# Mutations in a helical minibinder against ParA

The starting design is an 86-residue, four-helix minibinder that sits against a mostly helical surface of the chromosome partitioning protein ParA from Enterobacterales. All structures and binding outcomes described here are computed, and none has been measured.

Target sequence: MFSLLKRFLSPDPTSGRHDNTNDNRIREIEEELAELESRLAQDPTHSETQKTLMIKYNQAIQLLASHPDYRDRVDTIFIQIDELRNTIRKNI

Starting design: SEEDLARALPELVRESEGLSPQQILRLLLRRVEGFIEAGDAISAIALKAIANTFYFKYVRDLGDEELREAVDEVYRRVRRLFRASQ

Modelled complex:
């Protein structure tokens, strides 16, 4: 039986030889967020950037939520999601 | 707890076989609500993040306003639970 959820939860095959340490995963996702935030700052209404950034924020929360050292970062990301969600709703 | 989420994910994958994206999202949101009712903030946060990413990737473009409202409501409940658990 096919499951879209199983495919969605599977590791990205293009990840290749990722170092599986949490520090490396966190570093990579923070780099991606910074790039997307910079891109959105240059084009604030670009809907594909908004969608991609929203997906990345949620992936970051998924990764960080179990790490006590990142509680303040998780709270900040919740605020950023809330702000982006409001921006997306205004564009609809 | 992390253990509760790790146990729930394989169950959700099995339950999701043959379901549409909208049905899968409803399944995920129901499990998030279960974690909220149990007071398990860590599991609720992590699963809500999974559900939200799934929504934006597979469900948002379908235009289901009822599901959009459901996602927003669950997000607010999870945020409240997280803040209360500080």
């Amino acid at each position: 039986m096919f499951s879209l959820l199983k495919r969605f939860l599977s590791p990205d095959p293009t990840s290749g030889r990722h170092d599986n340490t949490n520090d490396n995963r966190i570093r990579e996702i923070e780099e991606e967020l910074a790039e997307l935030e910079s891109r959105l700052a240059q084009d604030p209404t670009h809907s594909e950037t908004q969608k991609t950034l929203m997906i990345k924020y949620n992936q970051a929360i998924q990764l960080l939520a179990s790490h006590p050292d990142y509680r303040d970062r998780v709270d900040t990301i919740f605020i950023q999601i809330d702000e982006l969600r409001n921006t997306i709703r205004k564009n609809i | 707890s992390e253990e509760d989420l790790a146990r729930a994910l394989p169950e959700l994958v099995r339950e999701s076989e043959g379901l549409s994206p909208q049905q899968i999202l409803r399944l995920l949101l129901r499990r998030v609500e279960g974690f909220i009712e149990a007071g398990d903030a860590i599991s609720a946060i992590a699963l809500k993040a999974i559900a939200n990413t799934f929504y934006f990737k597979y469900v948002r473009d379908l235009g289901d306003e009822e599901l959009r409202e459901a996602v927003d409501e669950v997000y607010r409940r999870v945020r409240r639970l997280f803040r209360a658990s500080q």

Binder helices 1 and 2 hold the target's N-terminal segment, with V13, I24 and L28 gathered around target L5. Helix 3 lies across target F8 and the stretch from target K51 to S66. Helix 4 places Y75 and F82 against target F78 and forms salt bridges with target D75, D82, R85 and R89. Throughout, residues belong to the binder unless assigned to the target.

## Design 1: D72E

Set against the starting design, D72E is indistinguishable in predicted binding. D72 forms salt bridges with target R85 and R89. The longer glutamate keeps the latter and rests against target R85, apparently an even trade. The starting design remains the current lead.

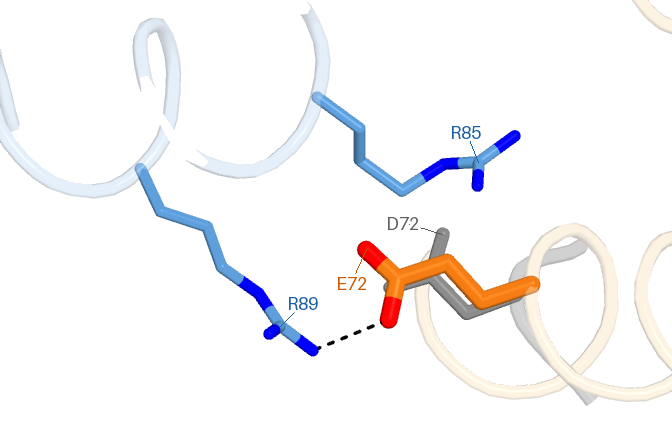
D72E beside target R85 and R89, with the old side chain gray, the new one orange and target residues blue. These views use one predicted model apiece and draw its polar contacts as dashes; the text counts only contacts that most of the models share.

## Design 2: L9Y

L9Y leaves the predicted interaction essentially unchanged and is not kept. Leucine and tyrosine both only graze the target's own L9, so the larger ring seems to find little extra surface to cover.

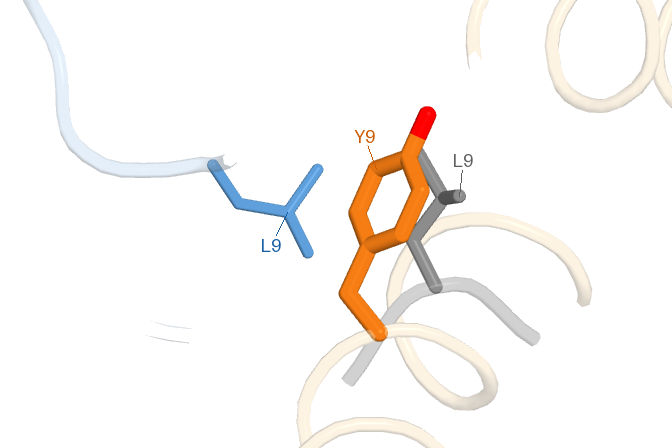
Binder mutation L9Y beside target L9.

## Design 3: E17L/I42W/A49K/D72Y

Were the binder to take on E17L/I42W/A49K/D72Y, the expected result would be weaker binding. The variant cannot be placed reliably on the target, so its contacts are unknown. In the current lead, A49 fits against target N58, I61 and Q62, where a long, charged lysine may lack room, but any of the four mutations could be responsible.

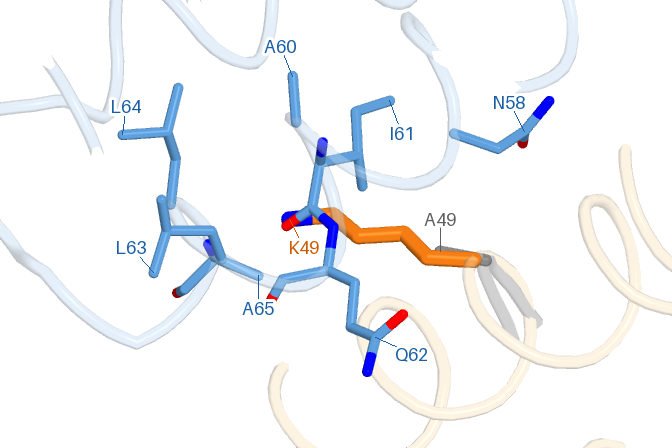
A49K, overlaid on the earlier pose, with target residues including N58, I61, Q62 and A65.

## Design 4: F56W

F56W is predicted to perform far better than the current lead. On helix 3, F56 contacts target M54 and I55. Tryptophan keeps both and also reaches target K51 and I88, while neighboring K57 gains contact with target I55. The larger indole probably covers this mostly nonpolar patch more completely. F56W is carried forward.

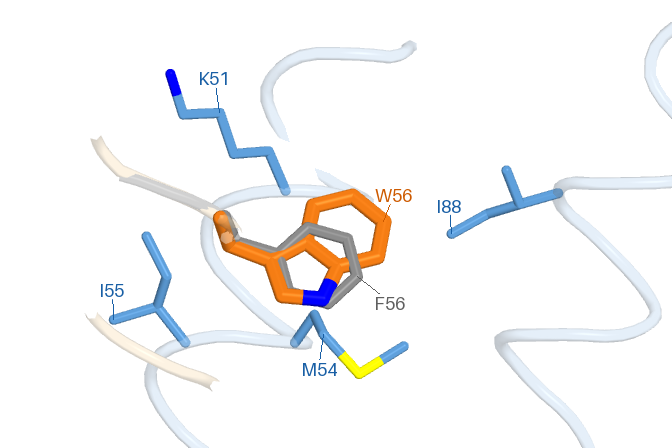
F56W with target K51, M54, I55 and I88.

## Design 5: F54Y

Compared with the current lead, F54Y shows superior predicted binding. F54 lies against target L4 and F8, whereas tyrosine retains only the latter. Nearby, I24 gains contact with target L4 as Y58 loses it, and K57 leaves target F8. This rearrangement does not clearly explain the gain. The current lead now carries F54Y/F56W.

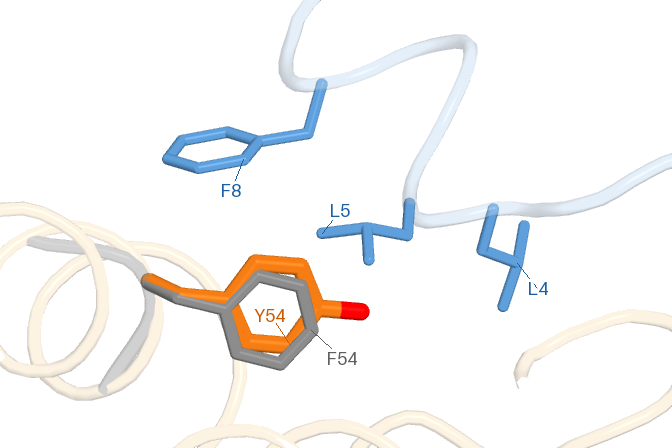
F54Y with target L4, L5 and F8.

## Design 6: T53A

T53A greatly weakens the modelled interaction. Alanine preserves this helix 3 position's contact with target F8 and adds one with target I55, so the contacts do not account for the loss. T53 stays in the current lead.

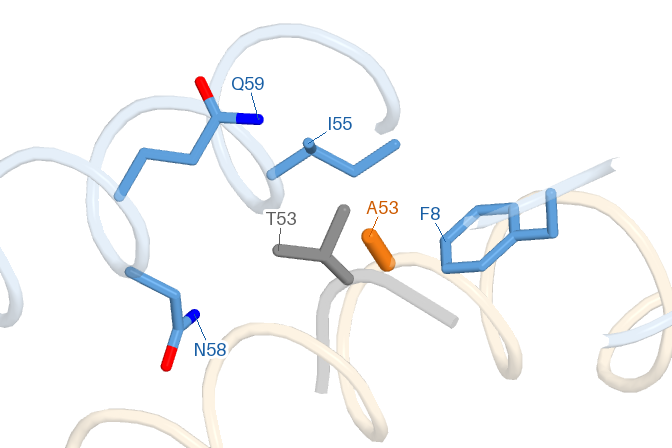
T53A with target F8, I55, N58 and Q59.

## Design 7: E2K/L12A/T53N/D61E

Adopting E2K/L12A/T53N/D61E would bring a large predicted loss of binding. E2K removes a hydrogen bond to target S66, and D61E loses a marginal contact with target K51. N53 leaves target F8 and hydrogen bonds to the backbone of target I55, while position 12 still only brushes target L5. The individual effects cannot be separated.

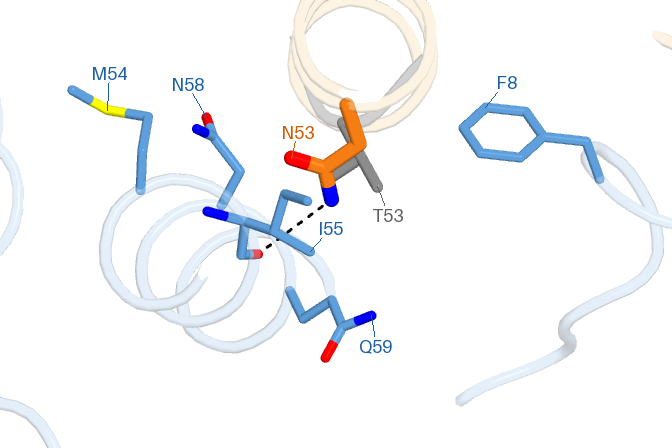
T53N with target F8, M54, I55, N58 and Q59.

## Design 8: G18S/Y54F/K57D/F82A

G18S/Y54F/K57D/F82A is computed to perform far worse than the current lead. F82 spans target R71, V74, D75 and F78, of which alanine reaches only the last. K57D loosens packing against target I55, G18S loses a faint contact with target F2, and Y54F undoes an earlier gain. Removing the ring at position 82 plausibly contributes, though it is not tested alone.

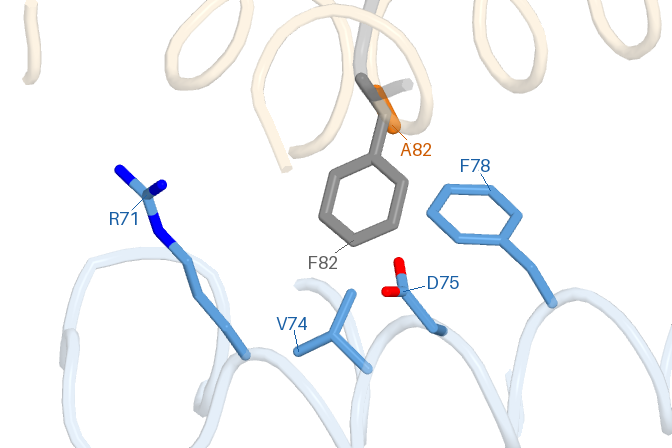
F82A with target R71, V74, D75 and F78.

## Design 9: I45V

Predicted binding of I45V cannot be told apart from that of the current lead. Valine keeps the contact with target A65 and also meets target F78, suggesting that either branched nonpolar residue suits this helix 3 site. I45 is retained.

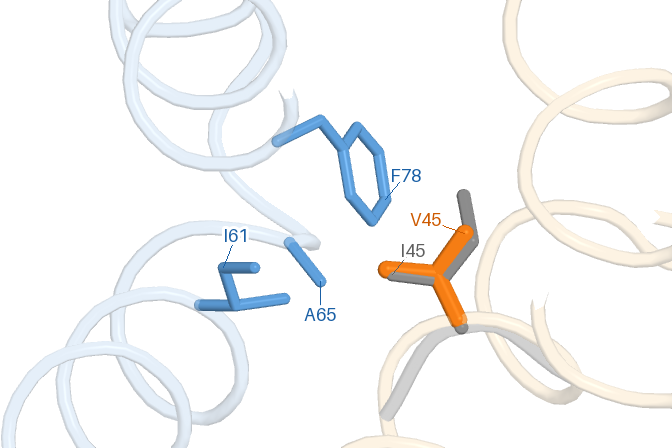
I45V with target I61, A65 and F78.

## Design 10: L19F

L19F has no clear effect on the modelled interaction and is not adopted. With either side chain, this loop position only skims target L4, which probably leaves the ring little to contribute.

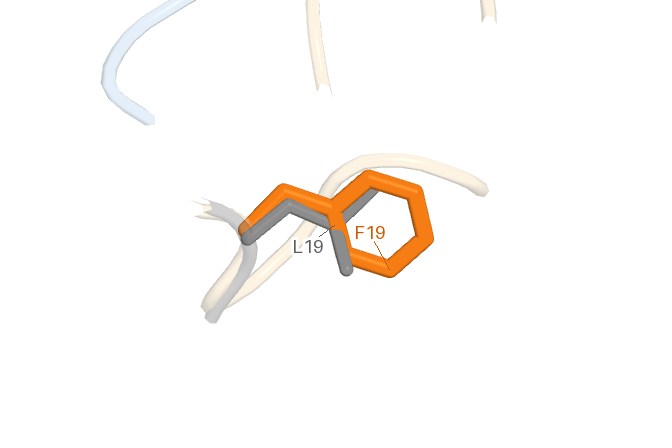
L19F, with no target residue near enough to be drawn.

## Design 11: S16L/I24V/W56V/D72Y

With S16L/I24V/W56V/D72Y, the binder would be expected to bind far more weakly. No dependable bound arrangement emerges. The mutations remove the hydroxyl that bonds to target S3, shorten a side chain lying on target L4 and L5, replace the favorable tryptophan and eliminate the charge paired with target R85. Several of these changes may add up.

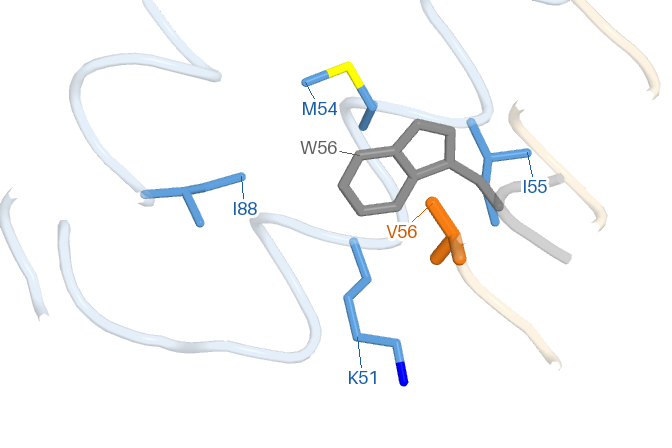
W56V with target K51, M54, I55 and I88.

## Design 12: D61Q

D61Q falls far below the current lead in predicted binding. D61 forms a salt bridge with target K51 in the starting design but is only marginally in contact in the current lead, and glutamine makes no persistent contact. Because opposite charges attract without close packing, losing the carboxylate may cost more than the contacts suggest.

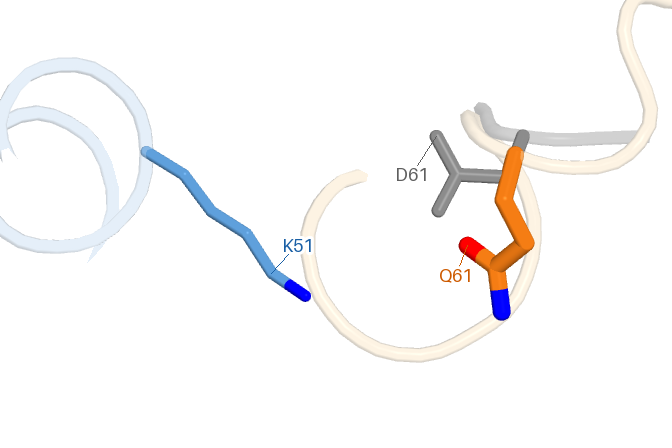
D61Q beside target K51.

## Design 13: A46I/T53A/D72E/F82H

Set against the current lead, A46I/T53A/D72E/F82H shows about the same predicted binding and is not kept. I46 settles against target A65, A53 stays on target F8, and E72 gives up the salt bridge to target R85. H82 covers less than phenylalanine but, along with Q86, hydrogen bonds to target D75. Something in this combination appears to offset the cost of T53A alone.

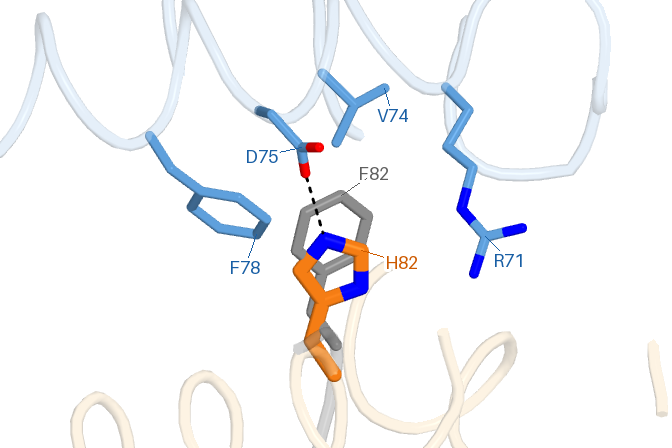
F82H with target R71, V74, D75 and F78.

## Design 14: L12Y

L12Y sharply weakens the predicted interaction. Both residues make only glancing contact with target L5, so the interface offers no direct explanation. The bulkier, more polar tyrosine may disturb how helix 1 packs within the binder.

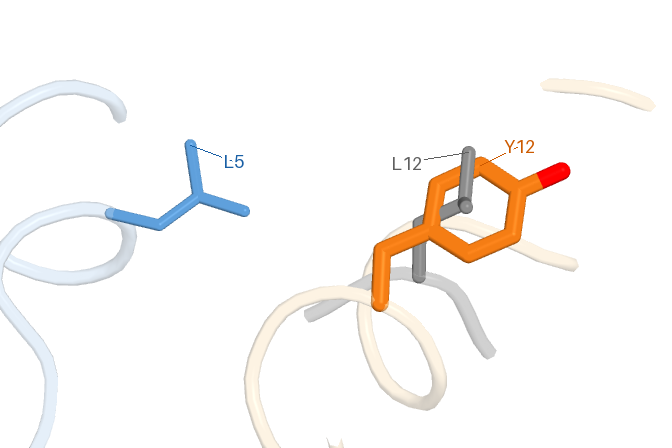
L12Y beside target L5.

## Design 15: S16N

Were the binder to take on S16N, the modelled result would be a large loss of binding. At the end of helix 1, S16 hydrogen bonds to target S3 and rests on target L5. Asparagine does neither and merely grazes target M1. The binder shifts, separating V13 from target L5 and E2 from target S66, which suggests that the larger amide does not fit where serine does.

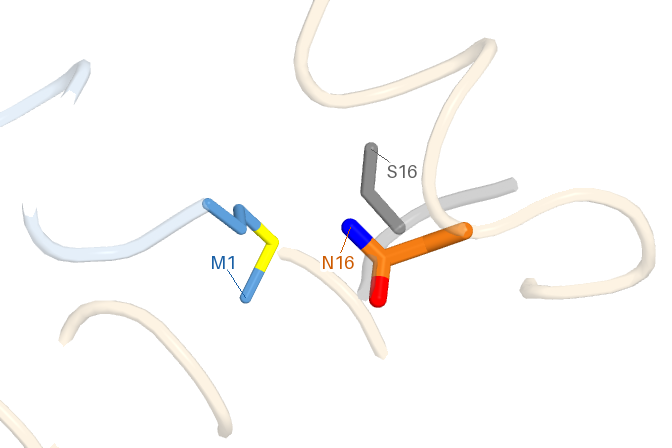
S16N near target M1, with the old binder overlaid on the new pose.

## Design 16: A46I/T53A/Y54F/Y75E

A46I/T53A/Y54F/Y75E is predicted to outperform the current lead. Y75 lies against target F78, I81 and R85 and hydrogen bonds to target D82 and the backbone of target F78, whereas glutamate only brushes that phenylalanine. I46 and A53 touch the target lightly. Meanwhile, F54 and Y58 regain target L4, K57 regains target F8, and I45 meets target F78.

Given how much position 75 gives up, the contacts do not readily explain the improvement, and no single mutation can be credited. A46I is present both times T53A is tolerated, which hints at compensation along helix 3. All four mutations are carried forward alongside F56W.

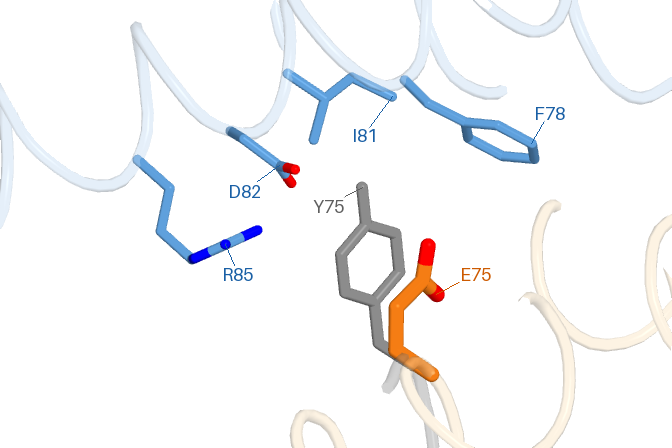
Y75E with target F78, I81, D82 and R85.

## Design 17: I45V

Compared with the new lead, I45V is again indistinguishable in predicted binding. Position 45 trades target F78 for target A65, which I42 and I46 now also contact. The packing seems to be redistributed without net benefit, and I45 stays.

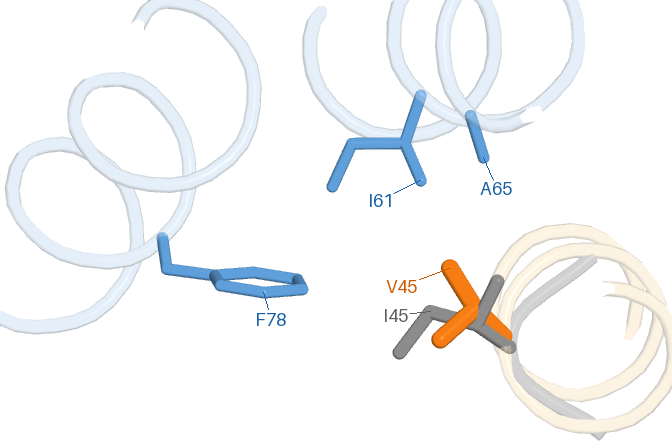
I45V with target I61, A65 and F78.

## Design 18: G18D/K57L/D72Y/E75I

G18D/K57L/D72Y/E75I weakens the computed interaction. D18 keeps a backbone hydrogen bond with target F2 and adds contact with target M1, while L57 preserves packing against target F8 and I55. Y72 exchanges a salt bridge with target R89 for contact with target R85, and I75 finds no stable partner. Removing two acidic residues near these arginines may be the cost, although neither change is isolated.

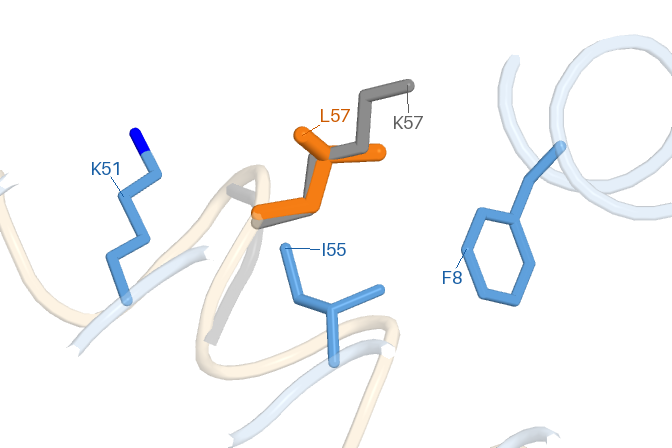
K57L with target F8, K51 and I55.

## The resulting design

Design 16 ranks best overall. It differs from the start by A46I/T53A/F56W/Y75E, position 54 having returned to phenylalanine. Its interface is modelled with confidence, and its predicted binding is far better than that of the starting design.

Final sequence: SEEDLARALPELVRESEGLSPQQILRLLLRRVEGFIEAGDAISAIILKAIANAFYWKYVRDLGDEELREAVDEVERRVRRLFRASQ

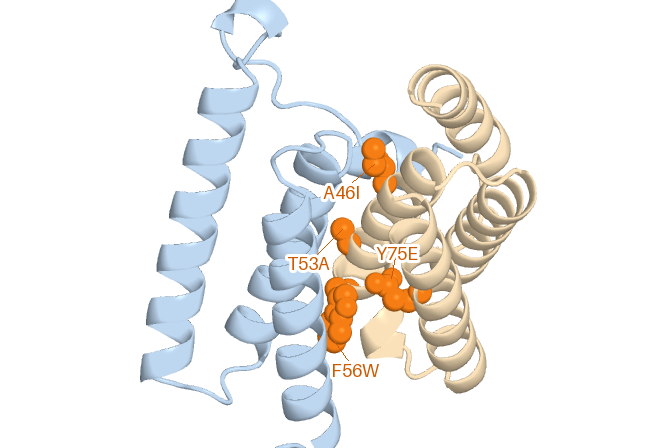
The final complex, with the target pale blue, the binder pale orange and side chains that differ from the start as orange spheres.

## What the predictions favor against ParA

The clearest predicted preference is for tryptophan at binder position 56, covering target M54, I55 and I88. Nearby, the predictions favor aspartate at 61, facing target K51. Aromatic residues at 54 and 58 cover target L4 and F8. Tyrosine at 54 is preferred as a single change, although the best combination uses phenylalanine.

At the target's N terminus, the favored designs keep a small hydrogen-bonding serine at 16 and nonpolar residues at 13, 24 and 28 around target L5. On helix 4, they keep an acidic residue at 72, near target R85 and R89, where aspartate and glutamate do equally well. A ring at 82 against target F78 and a small residue at 49 also seem preferable, though that evidence comes only from combined mutations.

The predictions argue against asparagine at 16, glutamine at 61, tyrosine at 12 and alanine at 53 on its own. Tyrosine at 72 appears only in poorer combinations, and adding rings at the peripheral positions 9 and 19 gains nothing. A new contact is also a poor guide by itself: the hydrogen bond from K48 to target N58 is gained only in designs predicted to bind worse.